Researcher: How does an antibody grip a mostly helical surface where hydrophobic side chains lie among acidic ones? The target is a DUF2489 domain-containing protein from Burkholderiales: MKKHTTHWEYVRSVRQQVVSTAQAMLDGRLSFLIGSRQLAGLRHETDITDDDADFLIFVAIDSETDAFPLGSVREHWDQRALAKLEPKIKEAEFWASTVGADACRSLIARFAE

The starting antibody Fv is: VH: QVQLVQSGAEVKKPGSSVKVSCKASGGTSSYVEISWVRQAPGQGLEWMGWIILKLNIKNYAQKFQGRVIITADESSNTAYMELNSLKSEDTAVYYCAKTPSRFLRRRRSGSDEPEEIWGQGTMVTVSS VL: DIVLTQTPLSLPVSLGDQASISCRSSQSLLDSDGNNYLHWYLQKPGQSPKLLIYKASNRASGVPDRFSGSGSGTDFTLKISRVEAEDLGVYFCSQSLFFSYYTFGAGTKLELK

Predicted complex (target, then binder):
């Protein structure tokens, strides 16, 4: 694992991770549900206010969708129960992409170096 | 103490629209999440949609998609619900409510459970 | 959608009786955070609904301890240990598990015999 030599090098690396995550979401390479959860978690490490409007969009998306099983956690769910949720997960994915796309573009522009 | 105060009762003709206001007072956070719920006479409660006021993030129940418009005036902490193409079946009491929300929990790493507060209700009667 | 089925729809009581109201969900309301997103409300005649119990078993502020909620997953119960006149009205269960939409049970009218 790569170590950072200064606080600002760490912040810069996290901001780059935000940019790559947001770009992956826009490109369809990363789910907006998974990506929103990641962006909400990274916000505390970017040396930015807790009330940042762009990050708060992803906090809201994550909050509204955090009950859905995503990624490896799906392996621990009953598969019939999971199948009942899939239409709702797809609906939530579309909603999240509609709500979050502009904030993705804003974060990319703000953190590009 | 947060309060939700709604606009007064309305009588409407079929085919018209109604716009109900819900003002949040009491100096709370501008990130208030407001749900709209209706109750036809003698019937249960029916969720219509919600909005996060300052972020203008909203979603609607599928039944009302295309007929309901939920908006906010950030400067006055007021949410609005407009229901179009009214029918007699839309006769109901319309409530706004600040309900338990996952958003407030995550926004501040918060330890507080948000209080749930309901507006007083707005009777909308649709008759010819 | 998640369907909530309340029983009974009408519950005649005498003051001082114990009352029990059931709410059954068409799918589990237990989230990975360990909470059941099932809530109970009382609506007195001419009033807005009021929250009594949130997340299955937690009493809202100012709610007397004669009210208790229990259950997990799909089966939930609201109990009133000794009914008082102020407890009369219609009791609703609701859920808020996914996507912040609420569904409600049909209600149980608690009324004097």
């Amino acid at each position: 694992m790569k170590k950072h030599t200064t606080h600002w090098e760490y912040v810069r690396s996290v901001r780059q991770q935000v940019v790559s995550t947001a770009q992956a979401m826009l490109d369809g390479r990363l789910s907006f549900l998974i990506g929103s959860r990641q962006l909400a978690g990274l916000r505390h490490e970017t040396d930015i206010t807790d009330d940042d409007a762009d990050f708060l969009i992803f906090v809201a998306i994550d909050s509204e969708t955090d009950a859905f099983p995503l990624g490896s956690v799906r392996e621990h769910w009953d598969q019939r129960a999971l199948a009942k949720l899939e239409p709702k997960i797809k609906e939530a994915e579309f909603w999240a992409s509609t709500v979050g796309a502009d904030a993705c573009r804003s974060l990319i522009a703000r953190f590009a170096e | 103490q947060v309060q939700l105060v709604q606009s007064g009762a309305e009588v409407k003709k079929p085919g018209s629209s109604v716009k109900v206001s819900c003002k949040a007072s009491g100096g709370t956070s501008s990130y208030v999440e407001i749900s709209w719920v209706r109750q036809a006479p003698g019937q249960g409660l029916e969720w219509m949609g919600w909005i996060i006021l300052k972020l203008n993030i909203k979603n609607y129940a599928q039944k009302f998609q295309g007929r309901v418009i939920i908006t906010a005036d950030e400067s006055s902490n007021t949410a609005y619900m407009e229901l179009n193409s009214l029918k007699s079946e839309d006769t109901a009491v319309y409530y706004c409510a600040k309900t338990p929300s996952r958003f407030l929990r995550r926004r501040r790493s918060g330890s507080d459970e948000p209080e749930e507060i309901w507006g007083q209700g707005t009777m909308v009667t649709v008759s010819s | 959608d998640i369907v909530l089925t309340q029983t009974p729809l009408s519950l005649p009581v005498s003051l001082g009786d114990q009352a029990s109201i059931s709410c059954r969900s068409s799918q589990s309301l237990l989230d990975s955070d360990g909470n059941n997103y099932l809530h109970w409300y009382l609506q007195k005649p001419g009033q807005s609904p009021k929250l009594l119990i949130y997340k299955a078993s937690n009493r809202a502020s100012g709610v007397p301890d004669r009210f208790s909620g229990s259950g997990s997953g799909t089966d939930f119960t609201l109990k009133i240990s000794r009914v008082e006149a102020e407890d009369l009205g219609v009791y609703f269960c609701s859920q808020s598990l996914f996507f912040s939409y609420y569904t409600f049970g049909a209600g149980t009218k608690l009324e004097l015999k």

Modeller: It has to cover the greasy patches while accommodating the charges. All structures and binding outcomes here come from computation, not measurement. Numbering is sequential along each chain; binder residues are marked heavy or light, and the rest are the target's.

Researcher: The first trial is heavy Y31F + light F98W. Heavy Y31 touches target L56, and light F98 lies against A67, F68 and L85. What happens?

Modeller: Predicted affinity falls sharply. The phenylalanine keeps L56, while the tryptophan trades A67 for K88. Either the added bulk or the missing hydroxyl could be responsible.

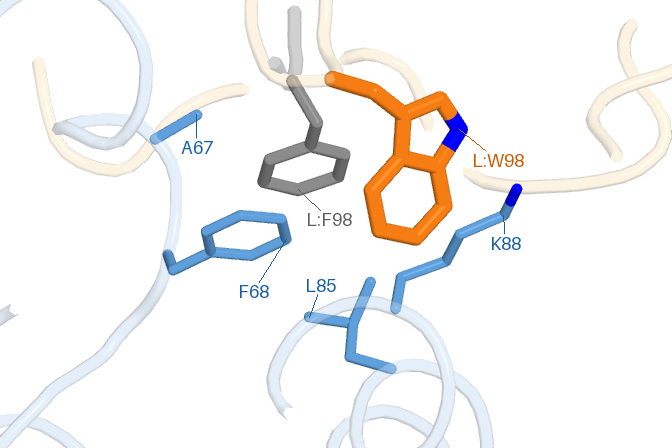
Light F98W near target A67, F68, L85 and K88, with the old side chain gray, the new orange and target residues blue. Dashes in these pictures mark polar contacts in a single prediction; the text counts only contacts that most of the models share.

Researcher: And heavy Y31W + heavy N59T, where the originals touch L56 and W95 respectively?

Modeller: A large predicted loss. No reliable pose emerges, so contacts cannot explain it.

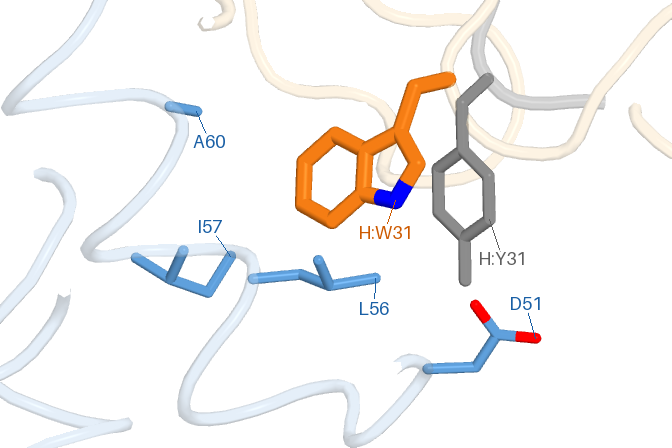
Heavy Y31W laid onto the earlier pose, with target D51, L56, I57 and A60.

Researcher: Light F99, in CDR-L3, meets E91, A92 and W95, and its backbone hydrogen-bonds to that of E64. What about light F99I alone?

Modeller: The modelled interface deteriorates badly, and the binder's placement is uncertain. In these surroundings, isoleucine may not reproduce the ring's packing.

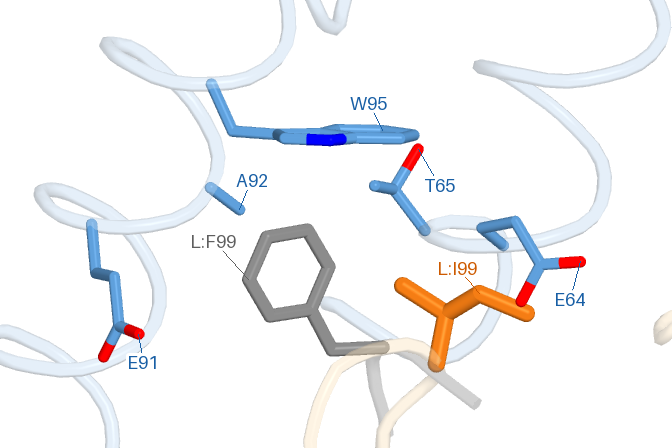
Light F99I laid onto the earlier pose, with target E64, T65, E91, A92 and W95.

Researcher: Next is heavy Y31L + heavy F103L + light Y101E. Heavy Y31 touches L56, heavy F103 covers V59 and A60, and light Y101 rests on K88.

Modeller: The set is predicted to be tolerated, with little change, so the start remains the working design. Light E101 forms a salt bridge with K88, but heavy L31 only grazes L56, heavy L103 has no stable contact, and heavy R106 loses its bridge to D66. These effects may cancel.

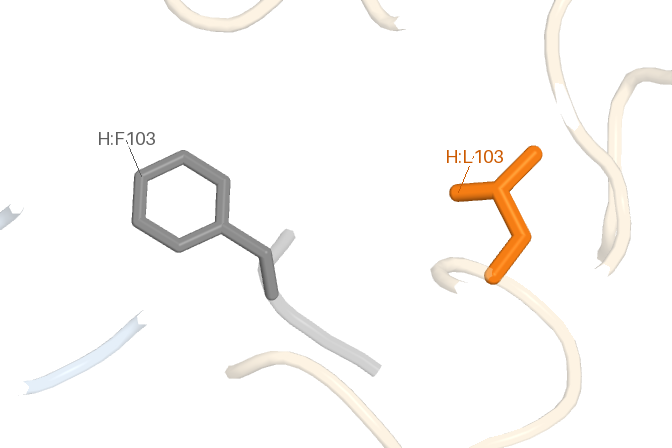
Heavy F103L, with the old binder laid onto the new pose and no target residue close enough to draw.

Researcher: What does light F99V do, replacing that ring against E91, A92 and W95?

Modeller: The modelled interaction gets much weaker. Lost packing is plausible, but there is no dependable pose to show it.

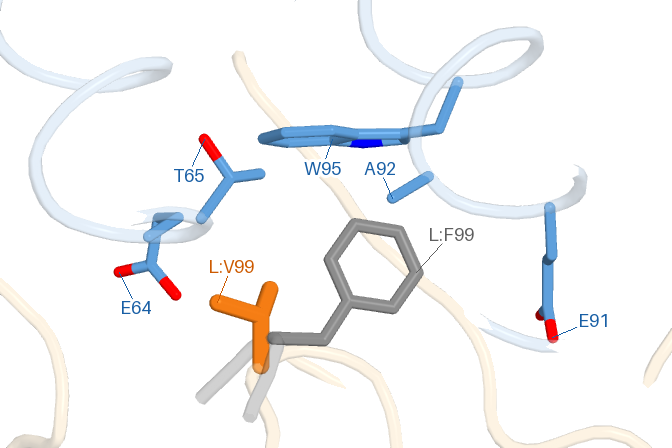
Light F99V with target E64, T65, E91, A92 and W95.

Researcher: Consider heavy I57P + heavy S101A. The isoleucine, in CDR-H2, sits against target I57, W95 and V99; the serine has no lasting contact.

Modeller: The pair is predicted to be severely damaging, and the pose is unresolved. Proline might distort the loop, though the serine replacement could also matter.

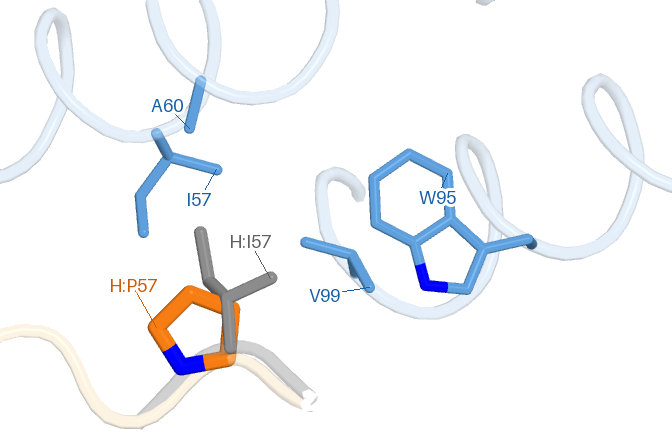
Heavy I57P laid onto the earlier pose, with target I57, A60, W95 and V99.

Researcher: Heavy R107, in CDR-H3, forms a salt bridge with D51. How does heavy R107I fare?

Modeller: Predicted affinity rises, and this becomes the working design. The isoleucine only brushes R43, L56 and V59, while heavy R106 settles against V59 and heavy R105 loses its bridge to D66. Perhaps the loop fits the hydrophobic patch better, but the isoleucine's own contacts explain little.

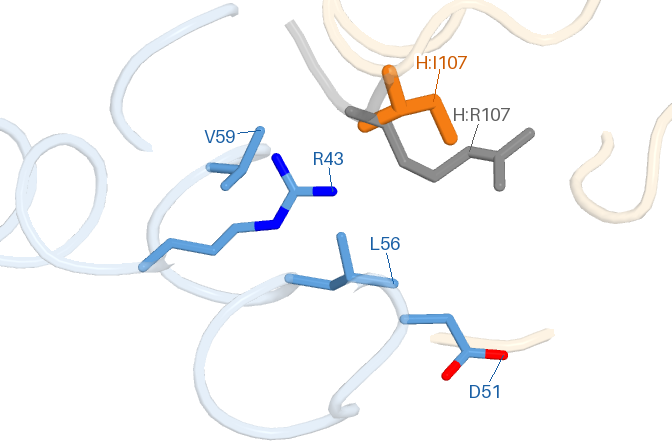
Heavy R107I with target R43, D51, L56 and V59.

Researcher: What about light F98H + light F99L + light S100D? Light F98 covers A67, F68 and L85; light F99 now contacts T65, F68, E91, A92 and W95; both it and light S100 hydrogen-bond to E64.

Modeller: Predicted affinity falls steeply. The histidine finds no steady partner, the leucine touches E64 and W95 without the backbone bond, and the aspartate bridges to K88. Heavy L55 also leaves target I57. The new charge pair probably cannot repay the lost packing and hydrogen bonds.

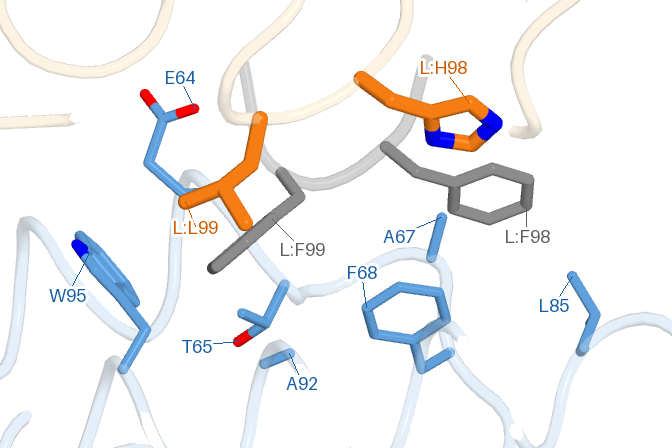
Light F99L and light F98H with target E64, T65, A67, F68, L85, A92 and W95.

Researcher: And light D31N + light F99M? Light D31, in CDR-L1, touches A67 close to the acidic D66, and light F99 has the contacts just described.

Modeller: The modelled interface improves, and both replacements carry forward. The asparagine keeps A67. The methionine keeps the E64 backbone bond and the packing except at E91, though heavy N59 leaves W95. Relief of repulsion near D66 is a likely contributor, but neither replacement is isolated.

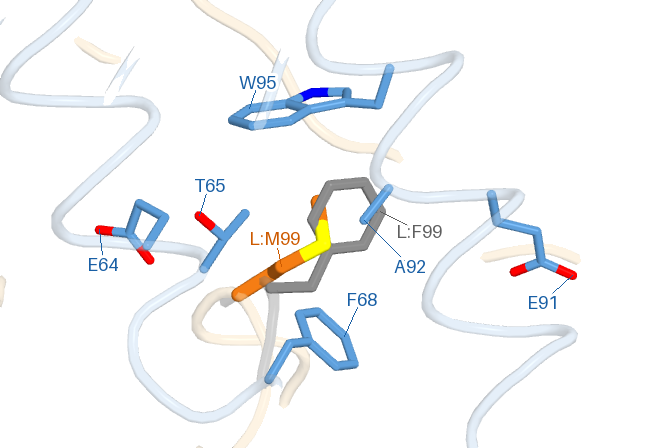
Light F99M with target E64, T65, F68, E91, A92 and W95.

Researcher: Take heavy F103I + light S100K. The phenylalanine spans L56, V59 and A60, and the serine hydrogen-bonds to E64.

Modeller: The predicted loss is large. The isoleucine retains only A60, and the lysine scarcely reaches E64. Heavy R106 regains its D66 bridge, but reduced packing and the missing hydrogen bond seem to outweigh that.

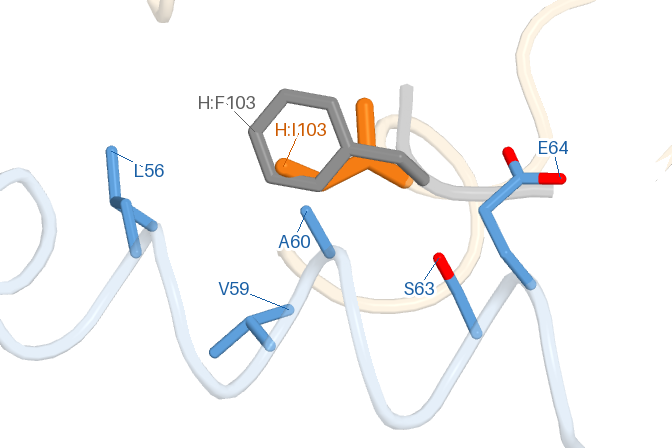
Heavy F103I with target L56, V59, A60, S63 and E64.

Researcher: What of light M99T + light S100K? Both originals hydrogen-bond to E64, and the methionine lies against T65, F68, A92 and W95.

Modeller: The modelled interaction gets weaker. The threonine touches and hydrogen-bonds to E64, while the lysine just skims E91. Uncovering the hydrophobic patch may be costly, as may losing the serine's bond.

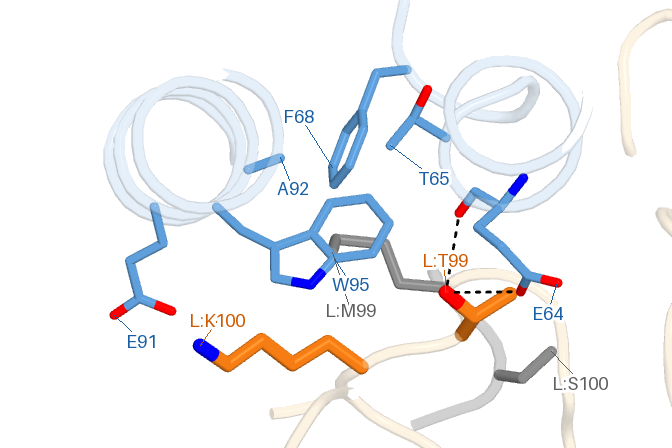
Light M99T and light S100K with target E64, T65, F68, E91, A92 and W95.

Researcher: Now heavy E33K + light F98Y + light M99I. Heavy E33, in CDR-H1, sits near the like-charged E64. Light F98 covers A67, F68 and L85, and light M99 holds the contacts just named.

Modeller: A predicted gain, and all three join the working design. The lysine bridges to E64, which also gains hydrogen bonds from the backbones of heavy R102 and heavy F103. The tyrosine preserves the ring's contacts. The isoleucine meets T65, F68 and W95, though light positions 99 and 100 lose their E64 bonds. Turning repulsion into attraction plausibly helps. Since light F99I was predicted to be damaging, isoleucine may depend on its neighbours or be offset by them.

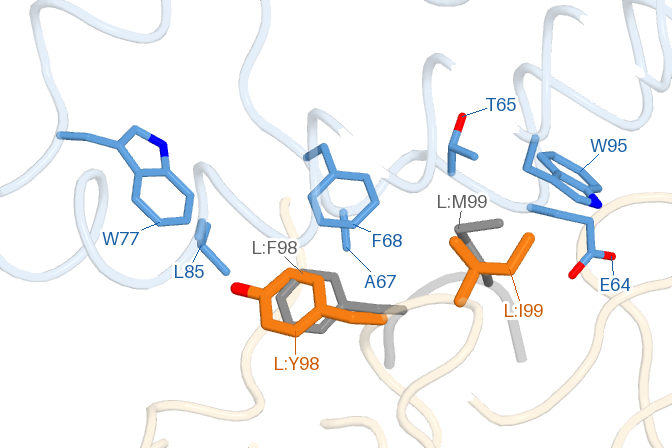
Light M99I and light F98Y with target E64, T65, A67, F68, W77, L85 and W95.

Researcher: How about heavy I52N + heavy R106T + light I99R? Heavy I52 grazes E64, heavy R106 touches V59 and bridges to D62, and light I99 covers T65, F68 and W95.

Modeller: The modelled interface deteriorates greatly. The asparagine has no stable contact, the threonine keeps only V59, and the arginine hardly meets E64. The CDR-H3 backbone bonds to E64 vanish too. Placing charge at a hydrophobic position and losing the D62 bridge are both likely costs.

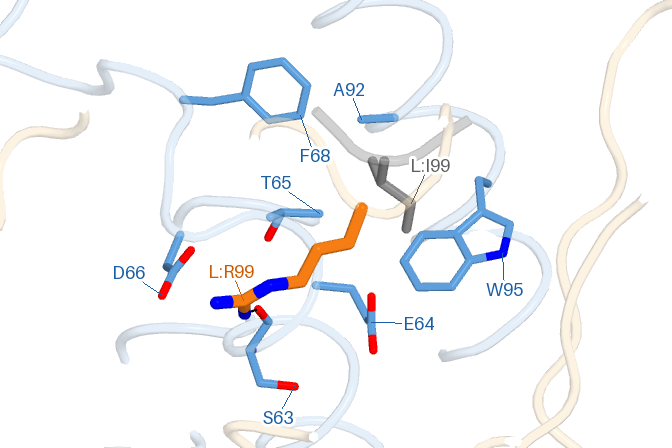
Light I99R with target S63, E64, T65, D66, F68, A92 and W95.

Researcher: And light L97I + light Y98D + light Y101W? Light L97 touches A67, light Y98 covers A67, F68 and L85, and light Y101 rests on K88 and hydrogen-bonds to E91.

Modeller: Predicted affinity falls. The isoleucine keeps A67, the aspartate swaps packing for a K88 bridge, and the tryptophan has no settled contact. Losing both tyrosines' contacts probably outweighs the bridge.

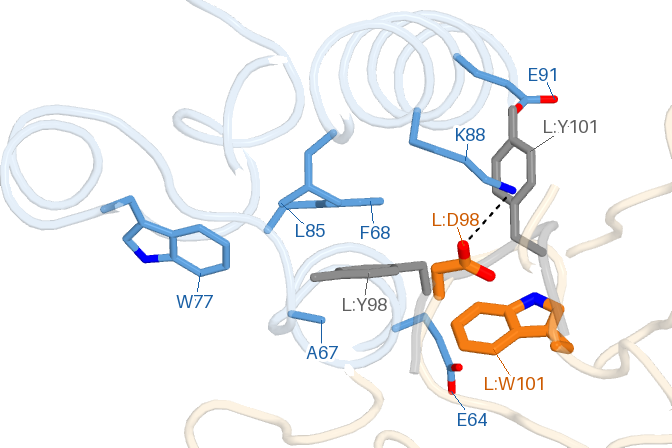
Light Y98D and light Y101W with target E64, A67, F68, W77, L85, K88 and E91.

Researcher: Which design is best overall?

Modeller: The one carrying heavy E33K + heavy R107I + light D31N + light F98Y + light F99I. Its interface is confidently modelled, with a large predicted gain over the start: VH: QVQLVQSGAEVKKPGSSVKVSCKASGGTSSYVKISWVRQAPGQGLEWMGWIILKLNIKNYAQKFQGRVIITADESSNTAYMELNSLKSEDTAVYYCAKTPSRFLRRIRSGSDEPEEIWGQGTMVTVSS VL: DIVLTQTPLSLPVSLGDQASISCRSSQSLLNSDGNNYLHWYLQKPGQSPKLLIYKASNRASGVPDRFSGSGSGTDFTLKISRVEAEDLGVYFCSQSLYISYYTFGAGTKLELK

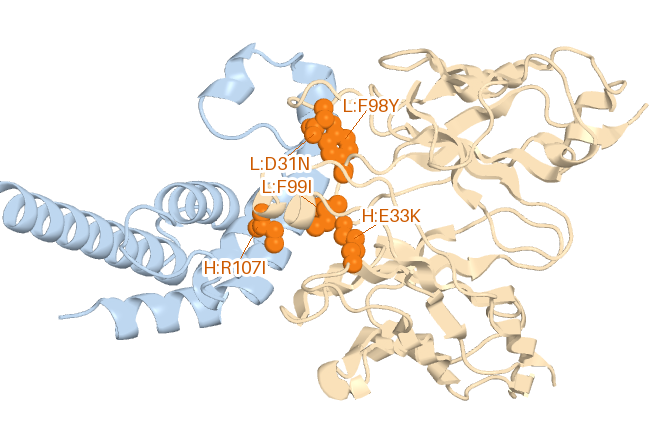
The final complex, with the target pale blue, the binder pale orange and side chains that differ from the start as orange spheres.

Researcher: What does this target want from a binder?

Modeller: The predictions favor hydrophobic cover: an aromatic ring at light 98 over A67, F68 and L85, a nonpolar side chain at light 99 against F68 and W95, and heavy F103 across L56, V59 and A60. Heavy W50 and heavy I57 also pack against W95. Which side chain suits light 99 appears to depend on context.

Around the acids, they favor lysine at heavy 33 for E64, neutral asparagine at light 31 beside D66, and arginines at heavy 102 and 106 for D66 and D62. Yet heavy 107 prefers isoleucine to a salt-bridging arginine. Most other preferences are inferred from grouped replacements, but the predictions argue against putting acids beside the target's acids, or trading hydrophobic packing at light 98 and 99 for polar or charged contacts.